The target is a tail assembly chaperone from Sphingomonas, or possibly one domain of it. The site is a mostly helical surface with adjoining loops, and the binder is a nanobody of 122 residues.

Target sequence: MLLSRDAILAAPIPTSDVEVPEWGGTVRIRALSARARVDLLDAIYANDAAHTAWKEDQALPEVEREGLPRVDLYEQAILTVIFGIVDENGDQMFSVADYDAFAELDYQTIVSLWQAMQEHARRDPESLKKNSAPARKGASSSGSLSRSAKR

Starting nanobody: EVQVVESGGGLVQPGGSLRLSCAASGFSLSDPAGAVGWYRQAPGNQHERVAIISWIGKSYYPDSVKGRFTISRDNAKNTGYLQMNSLKSEDTAVYYCATRYVSGYGEFYDYWGQGTQVTVSS

Modelled complex:
Amino acid sequence: MLLSRDAILAAPIPTSDVEVPEWGGTVRIRALSARARVDLLDAIYANDAAHTAWKEDQALPEVEREGLPRVDLYEQAILTVIFGIVDENGDQMFSVADYDAFAELDYQTIVSLWQAMQEHARRDPESLKKNSAPARKGASSSGSLSRSAKR
Amino acid sequence: EVQVVESGGGLVQPGGSLRLSCAASGFSLSDPAGAVGWYRQAPGNQHERVAIISWIGKSYYPDSVKGRFTISRDNAKNTGYLQMNSLKSEDTAVYYCATRYVSGYGEFYDYWGQGTQVTVSS
């Protein structure tokens, strides 16, 4: 039976409910939609571009600087969890604007939520440890996502 | 298996131009969860990002190459490009194409080519 337009657009995206006792409740996580994946990557690249501009400005002699504001790199776990948390209707609850607030939360809790998102997708522990770097050598958490892939 | 292969490097005089190509296989450049980047490494330096193009076509460049380099892609050929104009001696480096995508479950994957040498010398 061919699916209708409305049935396809209404197709459920799998979710998982994660109990977070330290927050006094349950957080619903969902697989990242195509839009969420694009927005996540764009946020990472925009952040990296701003960080790079700030570093380049800082490397100049003081009299030549534009005085760009400091920009720190996003933590991947925090940003990914932000895009993965949904409400009861499956709508994304947070955005990049909430990053600073999330950065003040307990990091172990954030990592646990991020791991729950990955467990929802995969059962292979080897995949969970893999940094998808080329032949050169490992990923790093320096915040430049492309630098973590040197091979 | 995802692979990327760079080509188009070479020796060029200052002020010259080169176009680098990044041929992808096992991965579609029009995948919404992916992006293409160009990076370079000169001897003694760390990798520097010189261009990124996202799925929506938004491009990012550092000040050192802004206005001189243009990243693009050709979805029909599954190939990314870096047009480098007004080349300077400080652009001498090995240039790498890299792709990155994120899965629906928050897993990040990066794939790098082997690099192509660009030398700008009079």

Every verdict on binding comes from a predicted score for the interface, and the structures too are computed, not measured. Each step is compared with the baseline, the best design up to that point. Residues are numbered sequentially along each chain, not by an antibody scheme.

The first step is F108Y in CDR3, where Phe108 rests against the target's Leu40, Leu41, Ile44 and Gln76. The predicted effect is negative. No reliable binding pose emerges, but the added hydroxyl may be poorly suited to this largely hydrophobic patch.

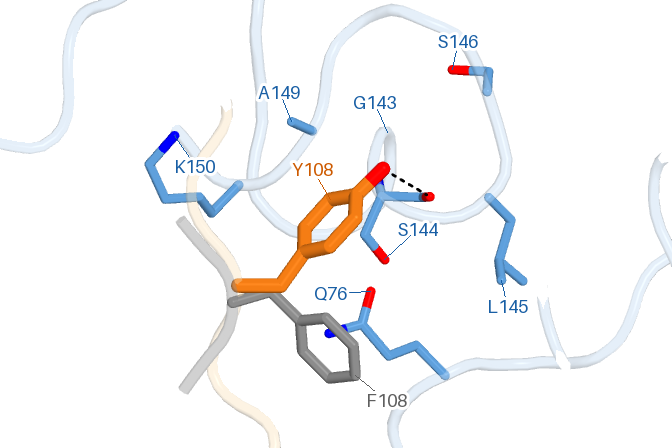
F108Y, with the old side chain in gray, the new one in orange and target residues including Gln76 and Leu145 in blue. The close-ups each come from a single predicted structure, whose polar contacts are dashed; a bond that most other predictions lack is treated as absent in the text.

F108L offers the same patch a leucine in place of the ring. This variant also comes out behind in the prediction, with its placement uncertain. Since leucine is hydrophobic too, the patch probably selects for phenylalanine's shape as well as its nonpolar character.

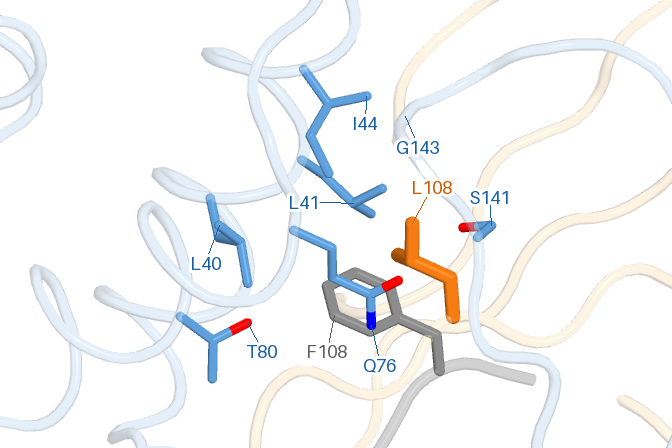
F108L beside the target's Leu40, Leu41, Ile44 and Gln76.

In CDR2, S54R replaces a serine that hydrogen-bonds to the target's Asp42. The result is inferior by the score and has no dependable pose. Arginine could pair with aspartate in principle, but it may be too long for a spot where serine already reaches.

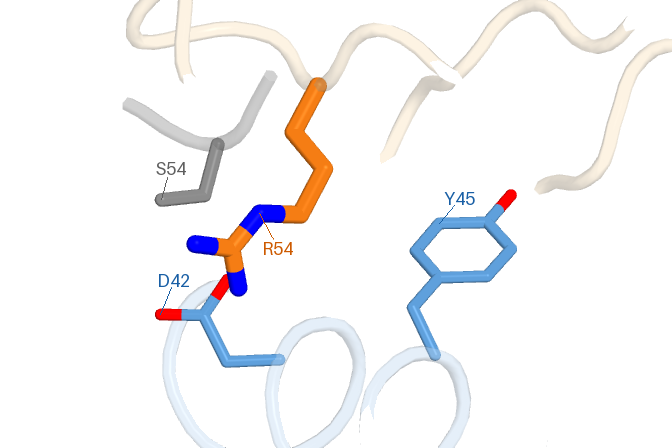
S54R with Asp42 and Tyr45 of the target.

R100K alters a CDR3 arginine lying against the target's Leu41 and Leu145. The predicted effect is negative, and the complex cannot be modelled with confidence. Lysine keeps the charge, which suggests that arginine's reach or flat guanidinium group matters.

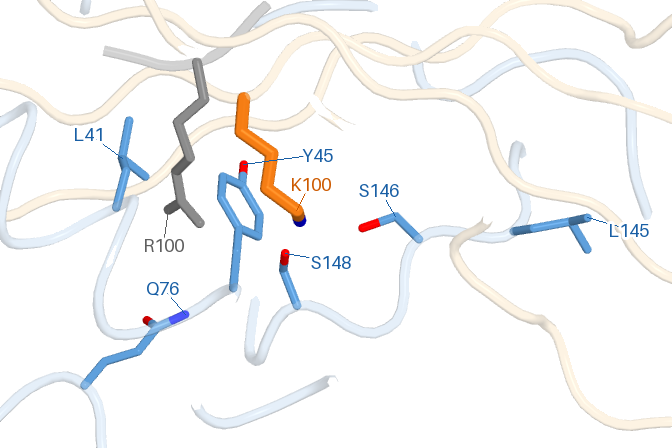
R100K among target residues Leu41, Tyr45 and Leu145.

V102M lengthens a CDR3 residue that touches the target's Arg37 and Leu41 and hydrogen-bonds to Arg37 through its backbone. It comes out behind in the prediction. Without a trustworthy pose, one can only suppose that compact valine fits better than flexible methionine.

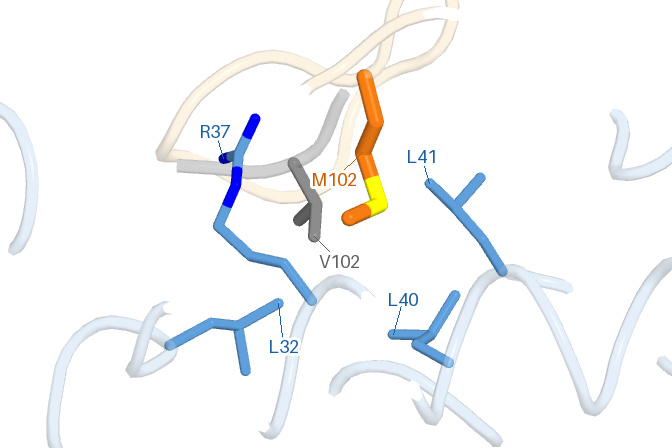
V102M near the target's Arg37, Leu40 and Leu41.

Y109T shrinks a CDR3 tyrosine that only grazes the target's Lys130. The predicted effect is positive, and this design becomes the baseline. Thr109 sits against the target's Arg136 and the nanobody shifts: its Lys58 and Tyr60 engage the target's Asp42, and its Tyr105 backbone bonds to the target's Trp114, while Val102 loses its backbone bond. The benefit may owe more to this repositioning than to threonine's own contact.

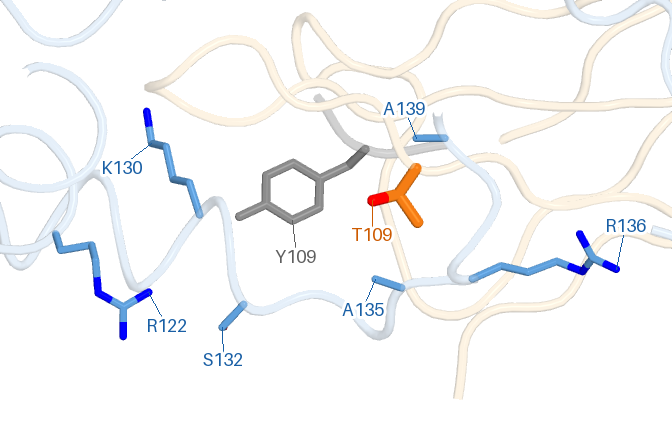
Y109T with target residues including Lys130 and Arg136.

G104E adds a side chain to a CDR3 glycine whose backbone pairs with that of the target's Leu32. The variant is superior by the score and is kept. Glu104 preserves the pairing, touches the target's Ala31 and Ser127 and hydrogen-bonds to its Asn131, so it plausibly fills unused space. Elsewhere in the binder, Val102 recovers its backbone bond, and Ser54 and Ile56 take over from Lys58 and Tyr60 at the target's Asp42.

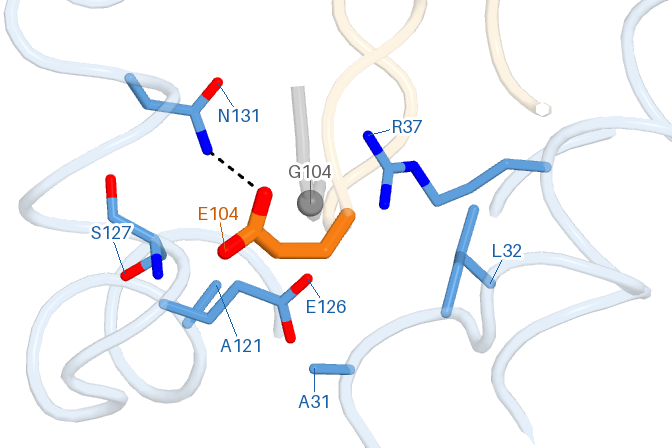
G104E amid the target's Ala31, Leu32, Ser127 and Asn131.

I56S changes a CDR2 isoleucine pressed against the target's Asp42. It comes out ahead in the prediction and joins the baseline. Ser56 hydrogen-bonds to that aspartate, and the binder's Tyr39 meets the target's Leu145. A hydroxyl is likely a better neighbor for a carboxylate than a hydrocarbon, which displaces water without replacing its hydrogen bonds.

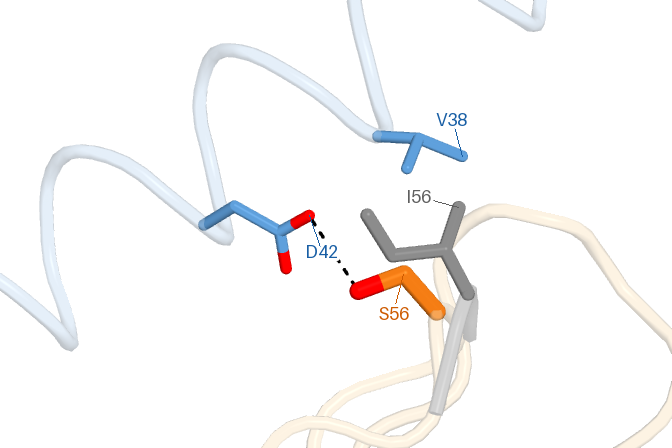
I56S next to the target's Val38 and Asp42.

V102T+F108W changes both the valine at the target's Arg37 and the phenylalanine on its Leu40, Leu41 and Ile44. The predicted effect is strongly negative, and no credible pose remains. An oversized tryptophan would fit the earlier results at position 108, but neither change is tested alone, so the blame cannot be divided.

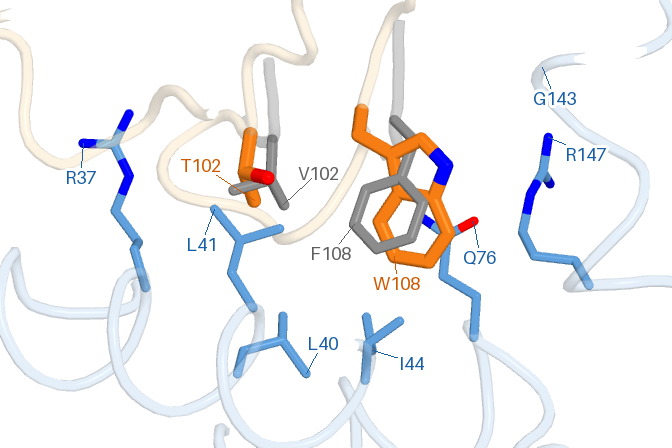
V102T+F108W with the target's Arg37, Leu40, Leu41 and Ile44.

S54T+W55Y alters two CDR2 neighbors, the serine bonded to the target's Asp42 and the tryptophan on its Val38. The pair is superior by the score, and both are carried forward. Thr54 keeps the bond and adds packing against the target's Asp42 and Tyr45, while Tyr55 still covers Val38. The pose shifts, bringing the binder's Arg49 onto Tyr45 as its Ala35 leaves. A snugger fit is plausible, though either change could be responsible.

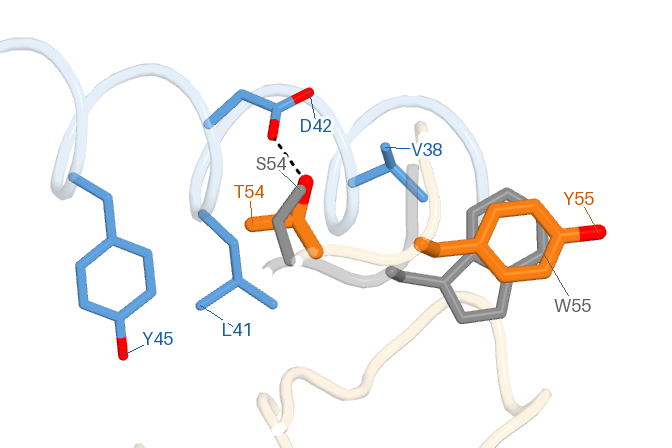
S54T+W55Y alongside the target's Val38, Asp42 and Tyr45.

R100Y revisits the arginine, which now touches the target's Leu41 and hydrogen-bonds to its Tyr45. This design comes out far behind in the prediction. Tyr100 scarcely reaches Tyr45, the nanobody moves, and its Tyr105 leaves the target's Met117. Together with the lysine result, this suggests that neither charge nor bulk alone replaces arginine's geometry.

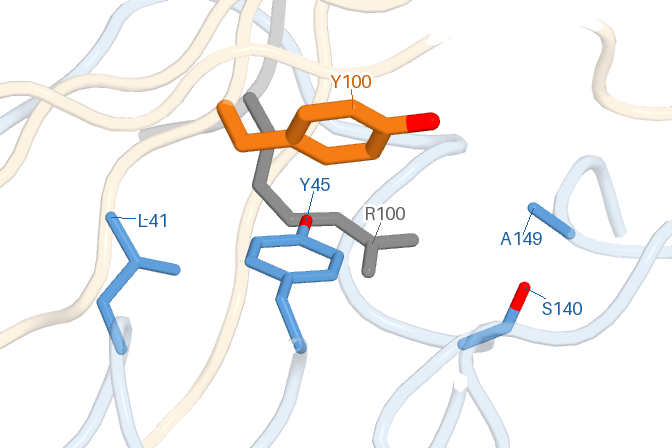
R100Y shown with the target's Leu41 and Tyr45.

G34I enlarges a CDR1 glycine in marginal contact with the target's Leu41. The predicted effect is positive, so the baseline takes it on. Ile34 is just as marginal, although the binder's Tyr60 regains a hydrogen bond to the target's Asp42. Its own contacts do not explain the gain; it may steady the loop.

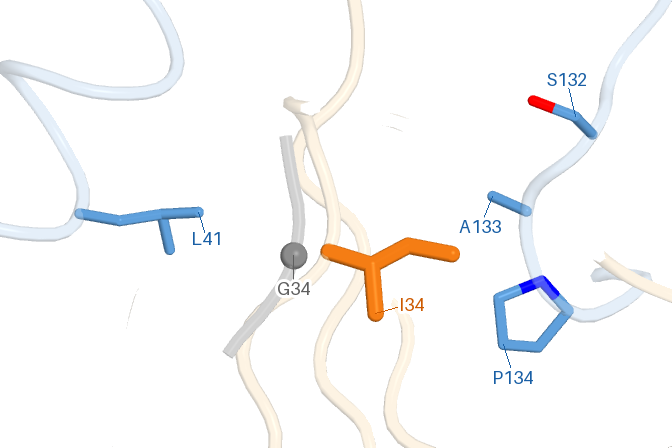
G34I with the target's Leu41, Ala133 and Pro134.

T54F replaces the threonine that touches the target's Leu41 and bonds to its Asp42. By the score, the variant is inferior. Phe54 lies against both residues and the target's Tyr45 but cannot make the bond, and in the shifted pose the binder's Ser56 loses Asp42 and its Tyr55 loses Val38. A salt bridge from the binder's Lys58 to Asp42 does not make up the difference. As with arginine, the side chain is probably too large.

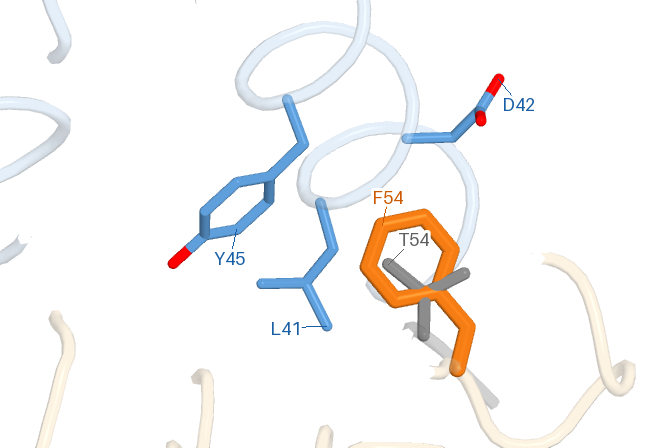
T54F beside target residues Leu41, Asp42 and Tyr45.

D110L removes a CDR3 charge that lightly brushes the target's Ala139, Ser140 and Ser141. It comes out behind in the prediction. Leu110 makes little contact itself, but the pose moves, costing the binder's Tyr60 its bonds to the target's Asp42 and Arg100 its contact with Leu41. The harm seems indirect, perhaps through the shape of the loop.

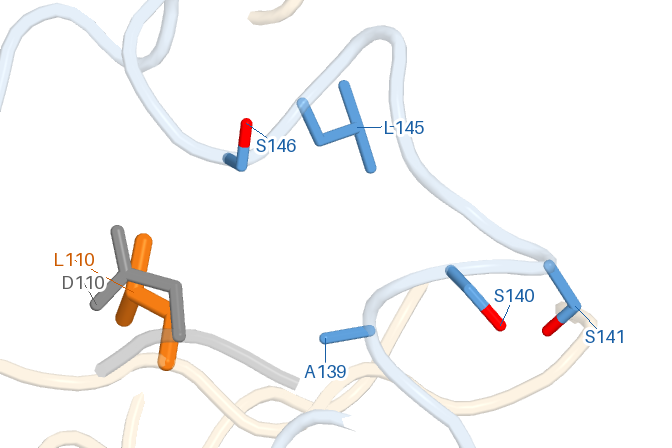
D110L near the target's Ala139, Ser140 and Leu145.

Y101W swaps out a CDR3 tyrosine that hydrogen-bonds to the target's Arg37 and leans on its Ala133. The predicted effect is about neutral, and the baseline keeps tyrosine. Trp101 rests on the target's Asn131 instead, apparently an even trade.

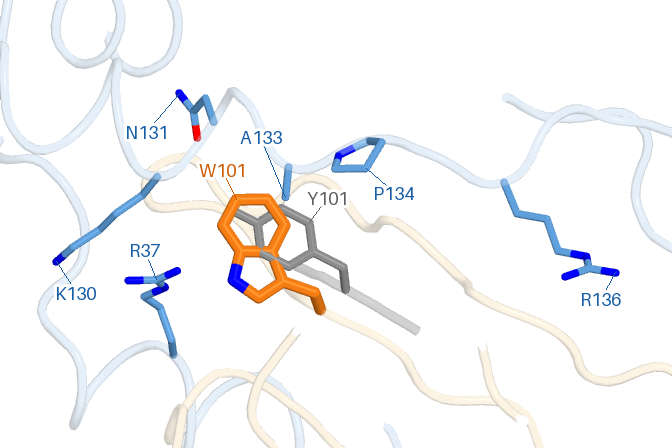
Y101W among the target's Arg37, Asn131 and Ala133.

Y111V trims a CDR3 ring that lies on the target's Gly138. The two designs come out roughly level in the prediction, so the change is not adopted. The pose shifts and Val111 only skims the target's Arg136, suggesting that the ring's contact contributes little.

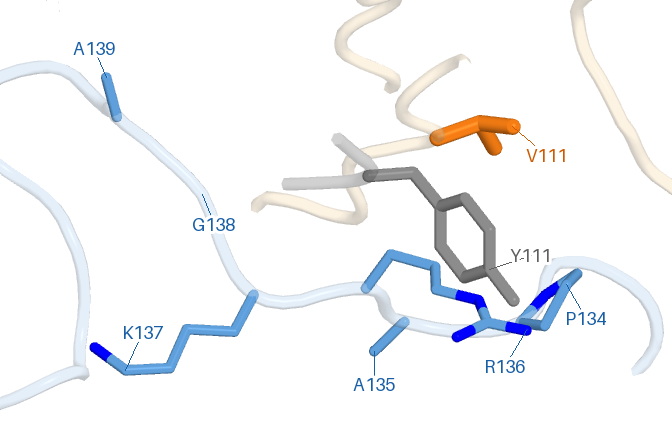
Y111V with the target's Arg136, Lys137 and Gly138.

S28D puts a charge on a CDR1 position that has no consistent contact with the target. It is about equivalent by the score, and serine stays. Asp28 finds no steady partner either, which probably explains the indifference.

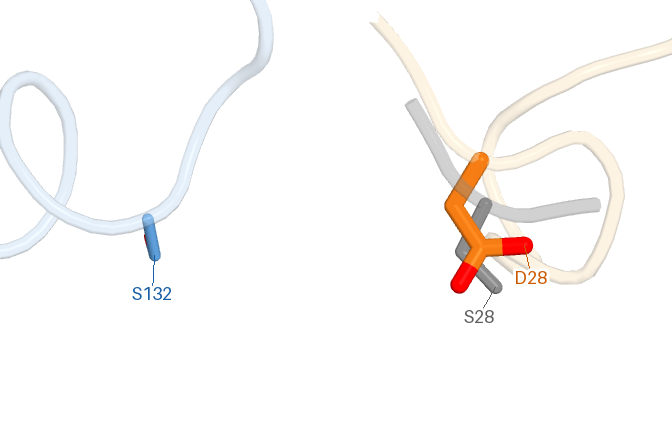
S28D with Ser132 of the target.

The best design overall carries G34I+S54T+W55Y+I56S+G104E+Y109T and comes out far ahead of the start in the prediction. Its interface is modelled with confidence, though whether it really binds is unknown.

Final nanobody: EVQVVESGGGLVQPGGSLRLSCAASGFSLSDPAIAVGWYRQAPGNQHERVAIITYSGKSYYPDSVKGRFTISRDNAKNTGYLQMNSLKSEDTAVYYCATRYVSEYGEFTDYWGQGTQVTVSS

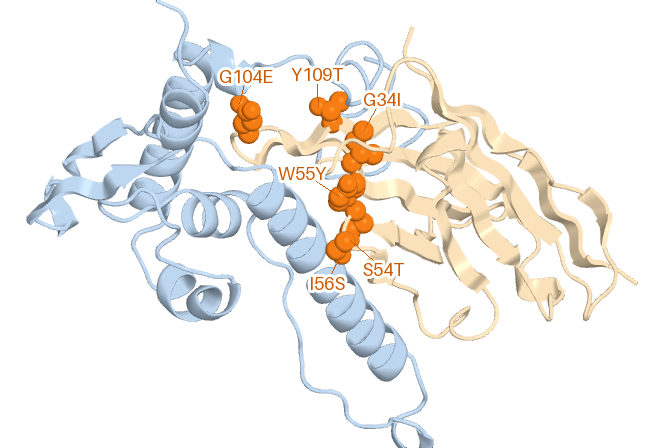
The final complex, with the target in pale blue, the binder in pale orange and side chains that differ from the start as orange spheres.

The predictions favor a binder that covers the target's helix from Arg37 to Tyr45 with two kinds of chemistry. Around the target's Asp42 they favor hydroxyl groups, supplied by the binder's Thr54, Ser56 and Tyr60, with an aromatic ring at position 55 over the target's Val38. At the target's Leu40 and Leu41 they favor closely fitting CDR3 side chains: Phe108, a compact Val102, and Arg100, which also bonds to the target's Tyr45.

Backbone hydrogen bonds from binder positions 102, 104, 105 and 106 hold the tip of CDR3, and in the final model Glu104 adds a salt bridge to the target's Arg37. Ile34, Thr109 and Asp110 are preferred despite modest contact, possibly for how they position the loops, while positions 28, 101 and 111 each tolerate the one alternative tried. The changes to avoid are bulky residues at 54, a hydrophobic side chain like isoleucine at 56, leucine at 110, and substitutions at 100, 102 and 108, where even conservative ones lower predicted binding.